Researcher: This site on bifunctional protein FolD mixes exposed nonpolar side chains with arginines and polar groups, so a binder must cover greasy surface while accommodating charge. We start from a 76-residue minibinder.

Target: MVAHAATCLDGKSLAQSIERQLADHVRTFQAQWGRSPGLAVLRVGNDPASAVYVRAKEQACSRVGIQSFGAHLPATITEAALLAKITELNQDERVDGILLQLPLPPHLDPRPLLYAIHPDKDVDGLHPENLGRLVRDEPGLRSCTPAGVMQLLAAYGIDVVGRSAVVVGRSILVGKPLALMLLSANATVTIAHSRSRELASITRSAEILVTAMGQPRRITADMIRPGAVVIDVGINRIQRPDGKSSLWGDVDYEAARAVASYITPVPGGVGPMTVAMLLHNTVWSYCRRHNWQQPLLSLTSMPPAP

Starting binder: NSSFEFSEEQIFYLELFLDFLDDPFWNDNGGDISEDNYLDEFMDYLSERGIDPEEFEKYLNDDFEDFMLDLFYMFF

In silico complex, binder last:
Amino acid sequence: MVAHAATCLDGKSLAQSIERQLADHVRTFQAQWGRSPGLAVLRVGNDPASAVYVRAKEQACSRVGIQSFGAHLPATITEAALLAKITELNQDERVDGILLQLPLPPHLDPRPLLYAIHPDKDVDGLHPENLGRLVRDEPGLRSCTPAGVMQLLAAYGIDVVGRSAVVVGRSILVGKPLALMLLSANATVTIAHSRSRELASITRSAEILVTAMGQPRRITADMIRPGAVVIDVGINRIQRPDGKSSLWGDVDYEAARAVASYITPVPGGVGPMTVAMLLHNTVWSYCRRHNWQQPLLSLTSMPPAP
Amino acid sequence: NSSFEFSEEQIFYLELFLDFLDDPFWNDNGGDISEDNYLDEFMDYLSERGIDPEEFEKYLNDDFEDFMLDLFYMFF
Repeated sequence: MVAHAATCLDGKSLAQSIERQLADHVRTFQAQWGRSPGLAVLRVGNDPASAVYVRAKEQACSRVGIQSFGAHLPATITEAALLAKITELNQDERVDGILLQLPLPPHLDPRPLLYAIHPDKDVDGLHPENLGRLVRDEPGLRSCTPAGVMQLLAAYGIDVVGRSAVVVGRSILVGKPLALMLLSANATVTIAHSRSRELASITRSAEILVTAMGQPRRITADMIRPGAVVIDVGINRIQRPDGKSSLWGDVDYEAARAVASYITPVPGGVGPMTVAMLLHNTVWSYCRRHNWQQPLLSLTSMPPAP
Repeated sequence: NSSFEFSEEQIFYLELFLDFLDDPFWNDNGGDISEDNYLDEFMDYLSERGIDPEEFEKYLNDDFEDFMLDLFYMFF
């Protein structure tokens, strides 16, 4: 009497596989062209959490052979001086990606600074031009989390063509770009959100259900179509009775895994993909600058298991 | 603009924690670590490096532990 259990969409293993493939490509490209891909992570001020996040990204760069060109800028830097630094990095041929680590000091508005990053070096994929390229189905840098979800689907051989895909969440960071990526892949897409009427009816229609709503375990098993693919993007902090924190997804995982065909865990699903896709975007940008036209950096041909 | 304020000692431990999270051991053994045991695993890691885990524990507060959990979820 073995209960049904969904196949785990293992984002940690996929992220490691992506990083190994990127490292192999970088070694080949360095041998061929005499330089590594370059990423500049700019940190402004003295926020210690930002320092740790930047170090984690620089460690990831080191694992794959991406060269770091970042800078630690004083908390007192003016907007004009920071714009000048971004312009310098935009023009630096050694730099293929630029990332501005948030938060910024309170006197700096992040919007004009993020928009000053050249779209072809916008490895977070959030510049309006890259969002426009996505809408137009044009080549361009894509935001890391939604691209990571698409890689998970591809790696596990999940065909989205013509399938009902429901995205619960409409943020510019995840829901909107992911819905457009699914549409570009020929899914029939519905975007739902907190103001949607009869949400459970909408989610039960999904062959592919993606949750990015920021509500712990809001999606229950009775809201999931039997055999659906379930992608949980949410990460929600919960304080347990013993005073310790837990991080929960948007989906009631244990109940949902009895109904779904595939499910991401939290942790180990979408989260690990975000850094891997940052590295991918950096190498992809490098390849475009060298007029490399082979799809060797596409991981869609990477099967999940034989 | 609200920000974390970590002591120099907490930053030292966070840098070691990043090294712990990135350790190749977890490439094959990632299923053995979870949000319920990662701090115990990290304290064993500190002990192996000659660093007293009881000293580390003195710096665990809610904000610091919340941040460590966020980092754990970045890697796992």

How are swaps judged?

Modeller: Each trial is compared with the reference, the best design so far. Both the structures and the changes in binding are computed, not measured.

Researcher: What do L14F and Y45W do to the binder?

Modeller: The pair is predicted to be helpful and becomes the reference. In helix 1, Phe14 lies against target Val52 as leucine did, perhaps covering it more fully, though binder Phe4 leaves target Ala49. Position 45, in helix 3, has no lasting target contact before or after, but neither swap can be credited alone.

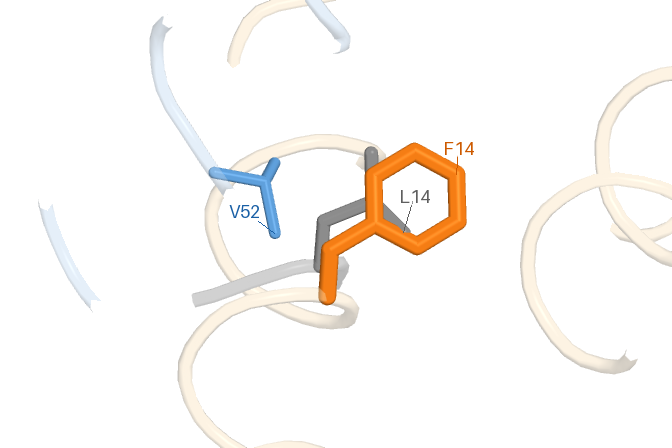
L14F beside target Val52, with the old side chain gray, the new one orange and target residues blue. Each close-up shows one of several predicted models, with close polar atoms joined by dashes; a bond that most other predictions lack is treated as absent in the text.

Researcher: And L18M with D36S?

Modeller: That is far inferior by the score, so the reference stays. Leu18 in helix 1 rests on target Val52, Arg55 and Ala56, and loop residue Asp36 pairs with target Arg240. The variant cannot be placed reliably, so disturbed packing and a lost charge pair are only possible explanations.

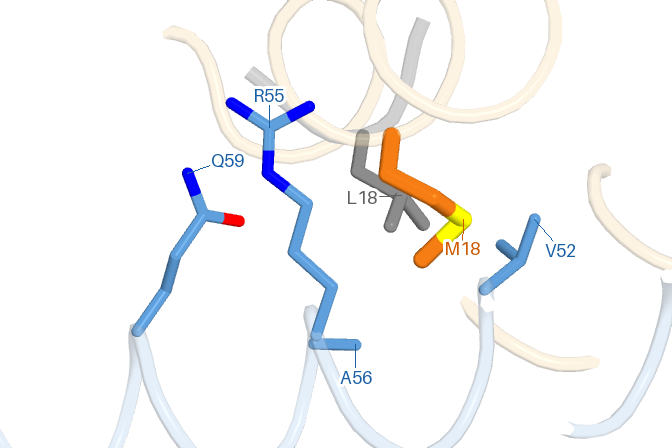
L18M with target Val52, Arg55, Ala56 and Gln59.

Researcher: What about F6W alone?

Modeller: It is predicted to be harmful and is dropped. In this loop, tryptophan keeps phenylalanine's contact with target Pro48 and adds a hydrogen bond to its backbone. However, binder Ile11 loses its contact with that proline, suggesting that the larger ring displaces a neighbour.

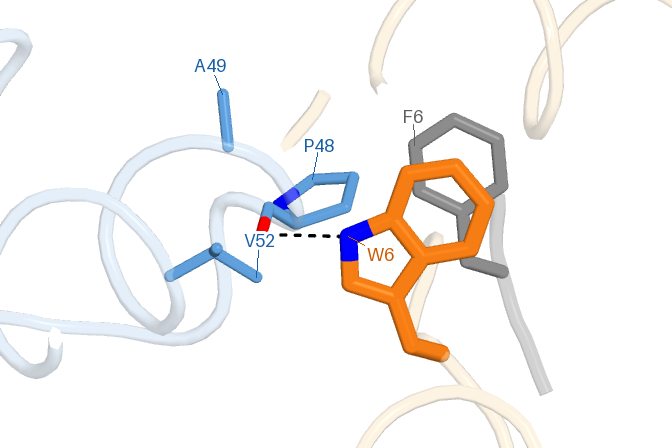
F6W near target Pro48, Ala49 and Val52.

Researcher: How do E35K and F76I fare?

Modeller: They are inferior by the score, and neither is kept. Both lie in loops: Glu35 forms a salt bridge with target Arg240 and a hydrogen bond with Ser246, while Phe76 leans on target Lys12. Lysine might repel Arg240, but the variant's placement is too uncertain to tell.

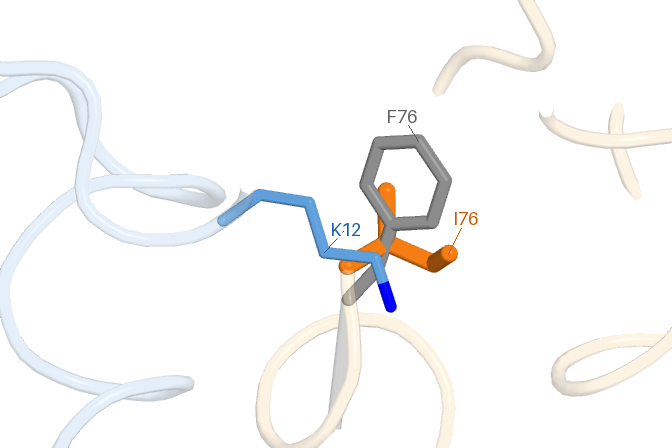
F76I with target Lys12.

Researcher: What happens with F6I and D70Y?

Modeller: This pair is predicted to be harmful, leaving the reference unchanged. Ile6 still meets target Pro48, although binder Ile11 no longer does. In helix 5, Tyr70 trades aspartate's salt bridge to target Arg237 for contact with Leu247. Binder Asp66 also loses its packing and backbone hydrogen bond to Arg237, so loosening around that arginine may contribute.

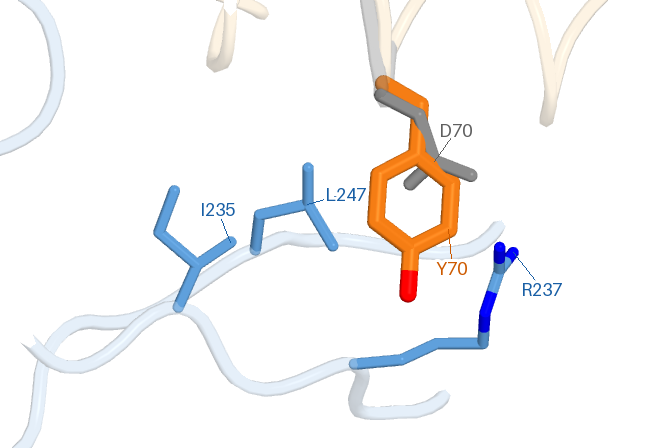
D70Y among target Ile235, Arg237 and Leu247.

Researcher: And E35Q with F75Y?

Modeller: Superior by the score, they both carry forward. Gln35 gives up the salt bridge to target Arg240 and the hydrogen bond to Ser246, but settles against Leu247 and bonds to its backbone. In helix 5, Phe75 only grazed target Lys12 and Ala56. Tyr75 rests on Ala56, hydrogen-bonds to target Gln59, and bonds through its backbone to Lys12. Binder Tyr73 and Met74 also gain contacts, so the benefit may be shared.

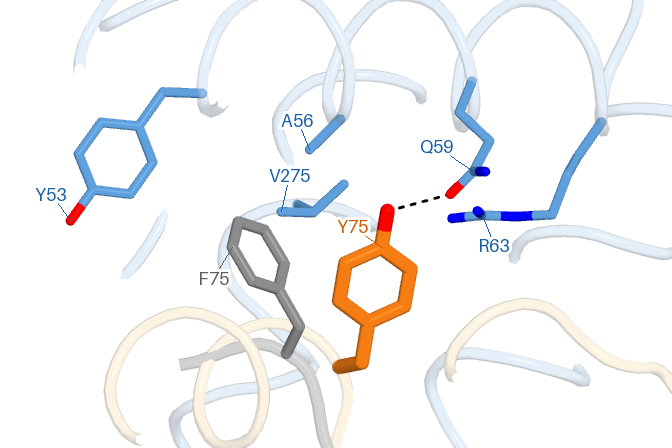
F75Y with target Tyr53, Ala56, Gln59, Arg63 and Val275.

Researcher: What comes of F67I and Y75Q?

Modeller: Together they are predicted to be very harmful and are discarded. Ile67 in helix 5 touches the same target residues as phenylalanine: Ala49, Val52 and Tyr53. Gln75 loses tyrosine's hydrogen bonds and packing, and binder Leu18, Asp22 and Asn27 lose contacts too. Removing two rings plausibly loosens the fit.

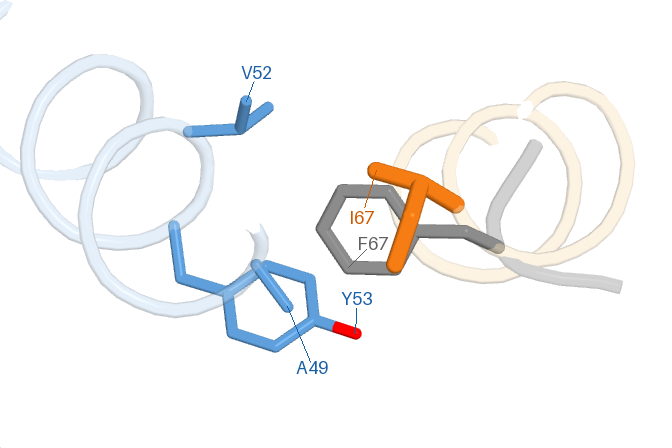
F67I against target Ala49, Val52 and Tyr53.

Researcher: How about I11V with Y73S?

Modeller: The result is superior by the score and becomes the reference. Val11 in helix 1 touches target Pro48 more lightly than isoleucine. In helix 5, Ser73 only skims the surface around target Ile235, Leu247 and Pro267 that tyrosine covered, and the bond to Gly271's backbone goes. Meanwhile, binder Gln35 gains contacts with target Ser246 and Pro267, and binder Glu65 with target Ser245. Less bulk may let neighbours settle, but the contacts do not clearly explain the gain.

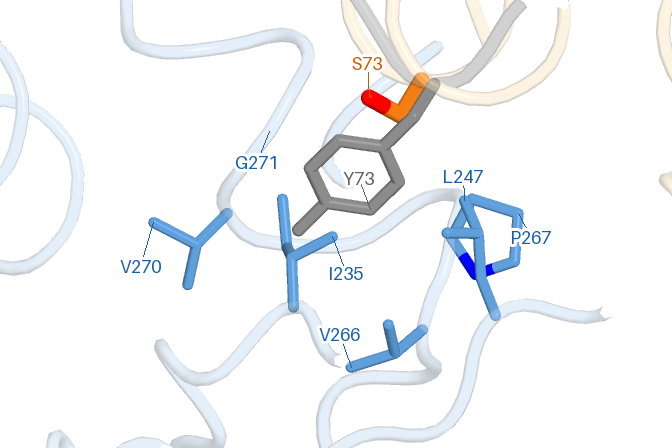
Y73S near target Ile235, Leu247, Val266, Pro267 and Gly271.

Researcher: What do F4Y and D70I do?

Modeller: They are predicted to be helpful, and both stay. Loop residue Phe4 merely brushed the target around Pro48, whereas Tyr4 hydrogen-bonds to target Arg237. Ile70 replaces aspartate's hydrogen bond to target Tyr53 and salt bridge to Arg237 with packing against both. The swaps may be complementary, one giving the arginine a polar partner and the other nonpolar cover.

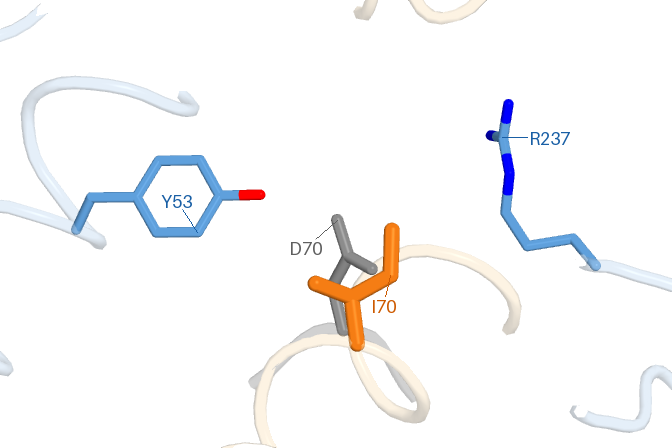
D70I beside target Tyr53 and Arg237.

Researcher: And L69R?

Modeller: It is inferior by the score, so leucine remains. From helix 5, either side chain lies along target Ser245, Ser246 and Leu247. Arginine adds a hydrogen bond to Ser245's backbone, while binder Glu65 loses touch with that serine. The bond may not repay the cost of drawing a charge partly out of water.

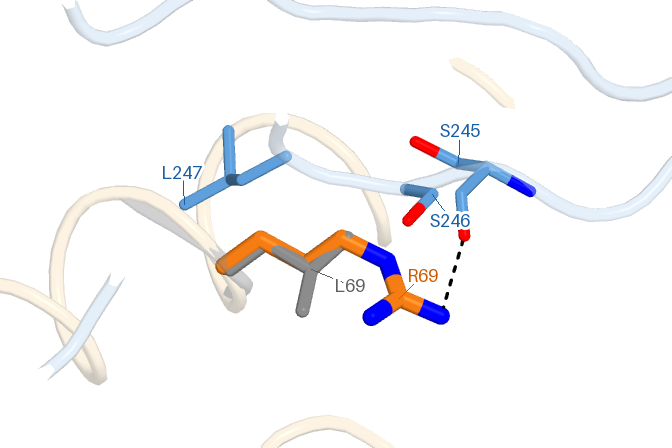
L69R along target Ser245, Ser246 and Leu247.

Researcher: What about E15D with D66L?

Modeller: The combination is predicted to be harmful and is set aside. Asp15 in helix 1 keeps the salt bridge to target Arg55 but loses glutamate's packing. Leu66 in helix 5 still touches target Arg237 but lacks aspartate's hydrogen bond to Ser245. Binder Tyr4 and Ile70 also disengage from Arg237, which may add to the cost.

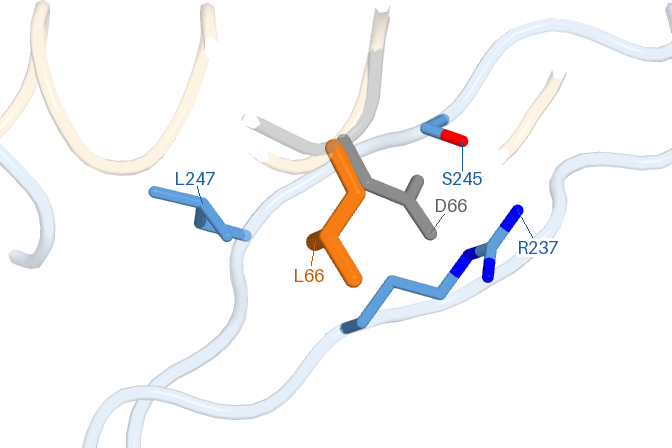
D66L with target Arg237, Ser245 and Leu247.

Researcher: How does E15Y fare?

Modeller: By the score it is superior, giving a new reference. Tyr15 gives up the salt bridge to target Arg55, still lies against that residue, and also reaches Val52. This isolated swap suggests that covering surface matters more here than pairing charges, consistent with the shorter aspartate's result.

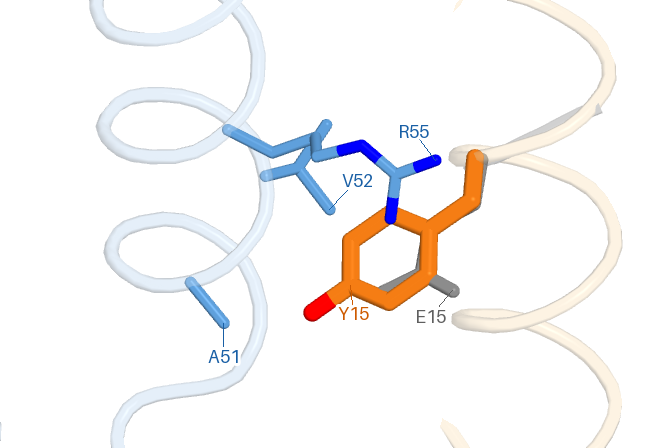
E15Y beside target Ala51, Val52 and Arg55.

Researcher: And N1M with F20M?

Modeller: They are inferior by the score and are not retained. Neither the terminal loop position nor position 20 in helix 1 keeps contact with the target, before or after. Binder Asp62 loses its bond to target Gln239, and binder Tyr75 its packing on target Ala56, but the contacts do not reveal why.

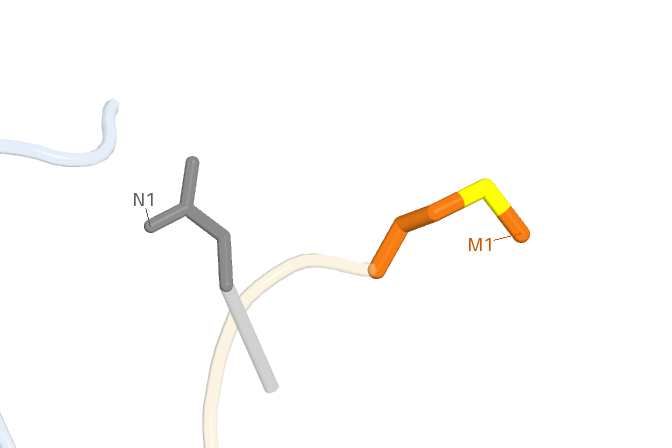
N1M, with the old binder laid onto the new pose and no target residue close enough to draw.

Researcher: What happens with I70E and Y75L?

Modeller: These are predicted to be harmful, so the reference holds. Glu70 keeps contact with target Tyr53 and adds a hydrogen bond to it, but leaves Arg237. Leu75 loses tyrosine's contacts with target Lys12, Ala56 and Gln59, only grazing Arg63 and Pro272. Either loss could be responsible.

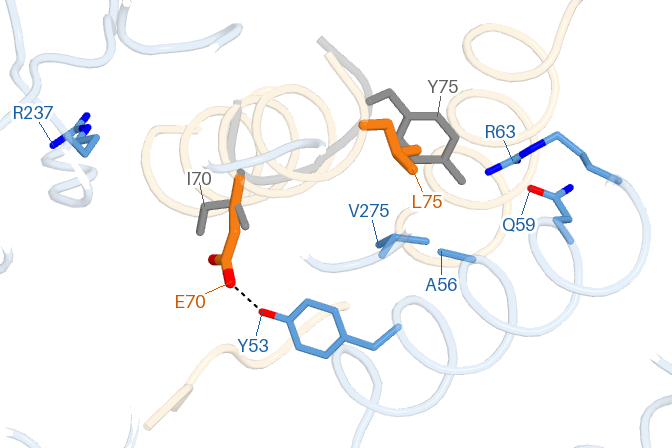
Y75L and I70E with target Tyr53, Ala56, Gln59, Arg63, Arg237 and Val275.

Researcher: What about D22S with R49N?

Modeller: They are predicted to be harmless, about level with the reference, which stays. Ser22 in helix 1 loses aspartate's salt bridge to target Arg63 and hardly reaches it or Gln59. Position 49 in helix 3 has no stable target contact either way. Binder Tyr75 also loses its Ala56 and Gln59 contacts, so these and the salt bridge may be dispensable.

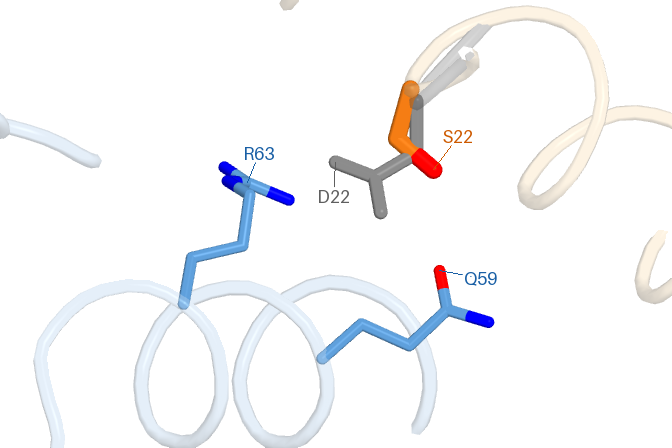
D22S near target Gln59 and Arg63.

Researcher: Which design is best overall?

Modeller: The one carrying F4Y, I11V, L14F, E15Y, E35Q, D70I, Y73S and F75Y. It is far superior to the start by the score, and its interface is confidently predicted.

Final binder: NSSYEFSEEQVFYFYLFLDFLDDPFWNDNGGDISQDNYLDEFMDWLSERGIDPEEFEKYLNDDFEDFMLILFSMYF

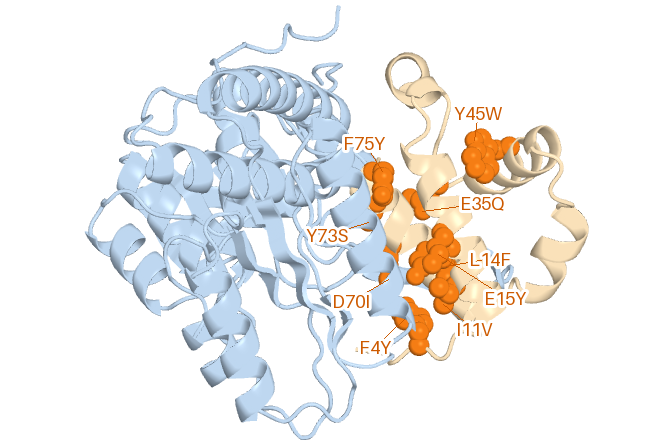
The final complex, with the target pale blue, the binder pale orange and side chains that differ from the start as orange spheres.

Researcher: What does this target want from a binder?

Modeller: The predictions favor nonpolar cover over the target helix bearing Val52, Tyr53 and Ala56, supplied by aromatic residues at binder positions 14, 15, 67 and 75, alongside Leu18 and Leu71. Around target Arg237, they favor binder Ile70 for packing, with Tyr4 and Asp66 for hydrogen bonding. Along the target strand from Ser245 to Leu247, they favor the binder's neutral Gln35, nonpolar Leu69 and small Ser73.

Single swaps support tyrosine at 15 and argue against tryptophan at 6 and arginine at 69. The other preferences rest on paired swaps or contacts alone and are less certain, including avoiding lysine at 35 and keeping the ring at 75. In these predictions, an added hydrogen bond is no bargain when nearby packing is lost.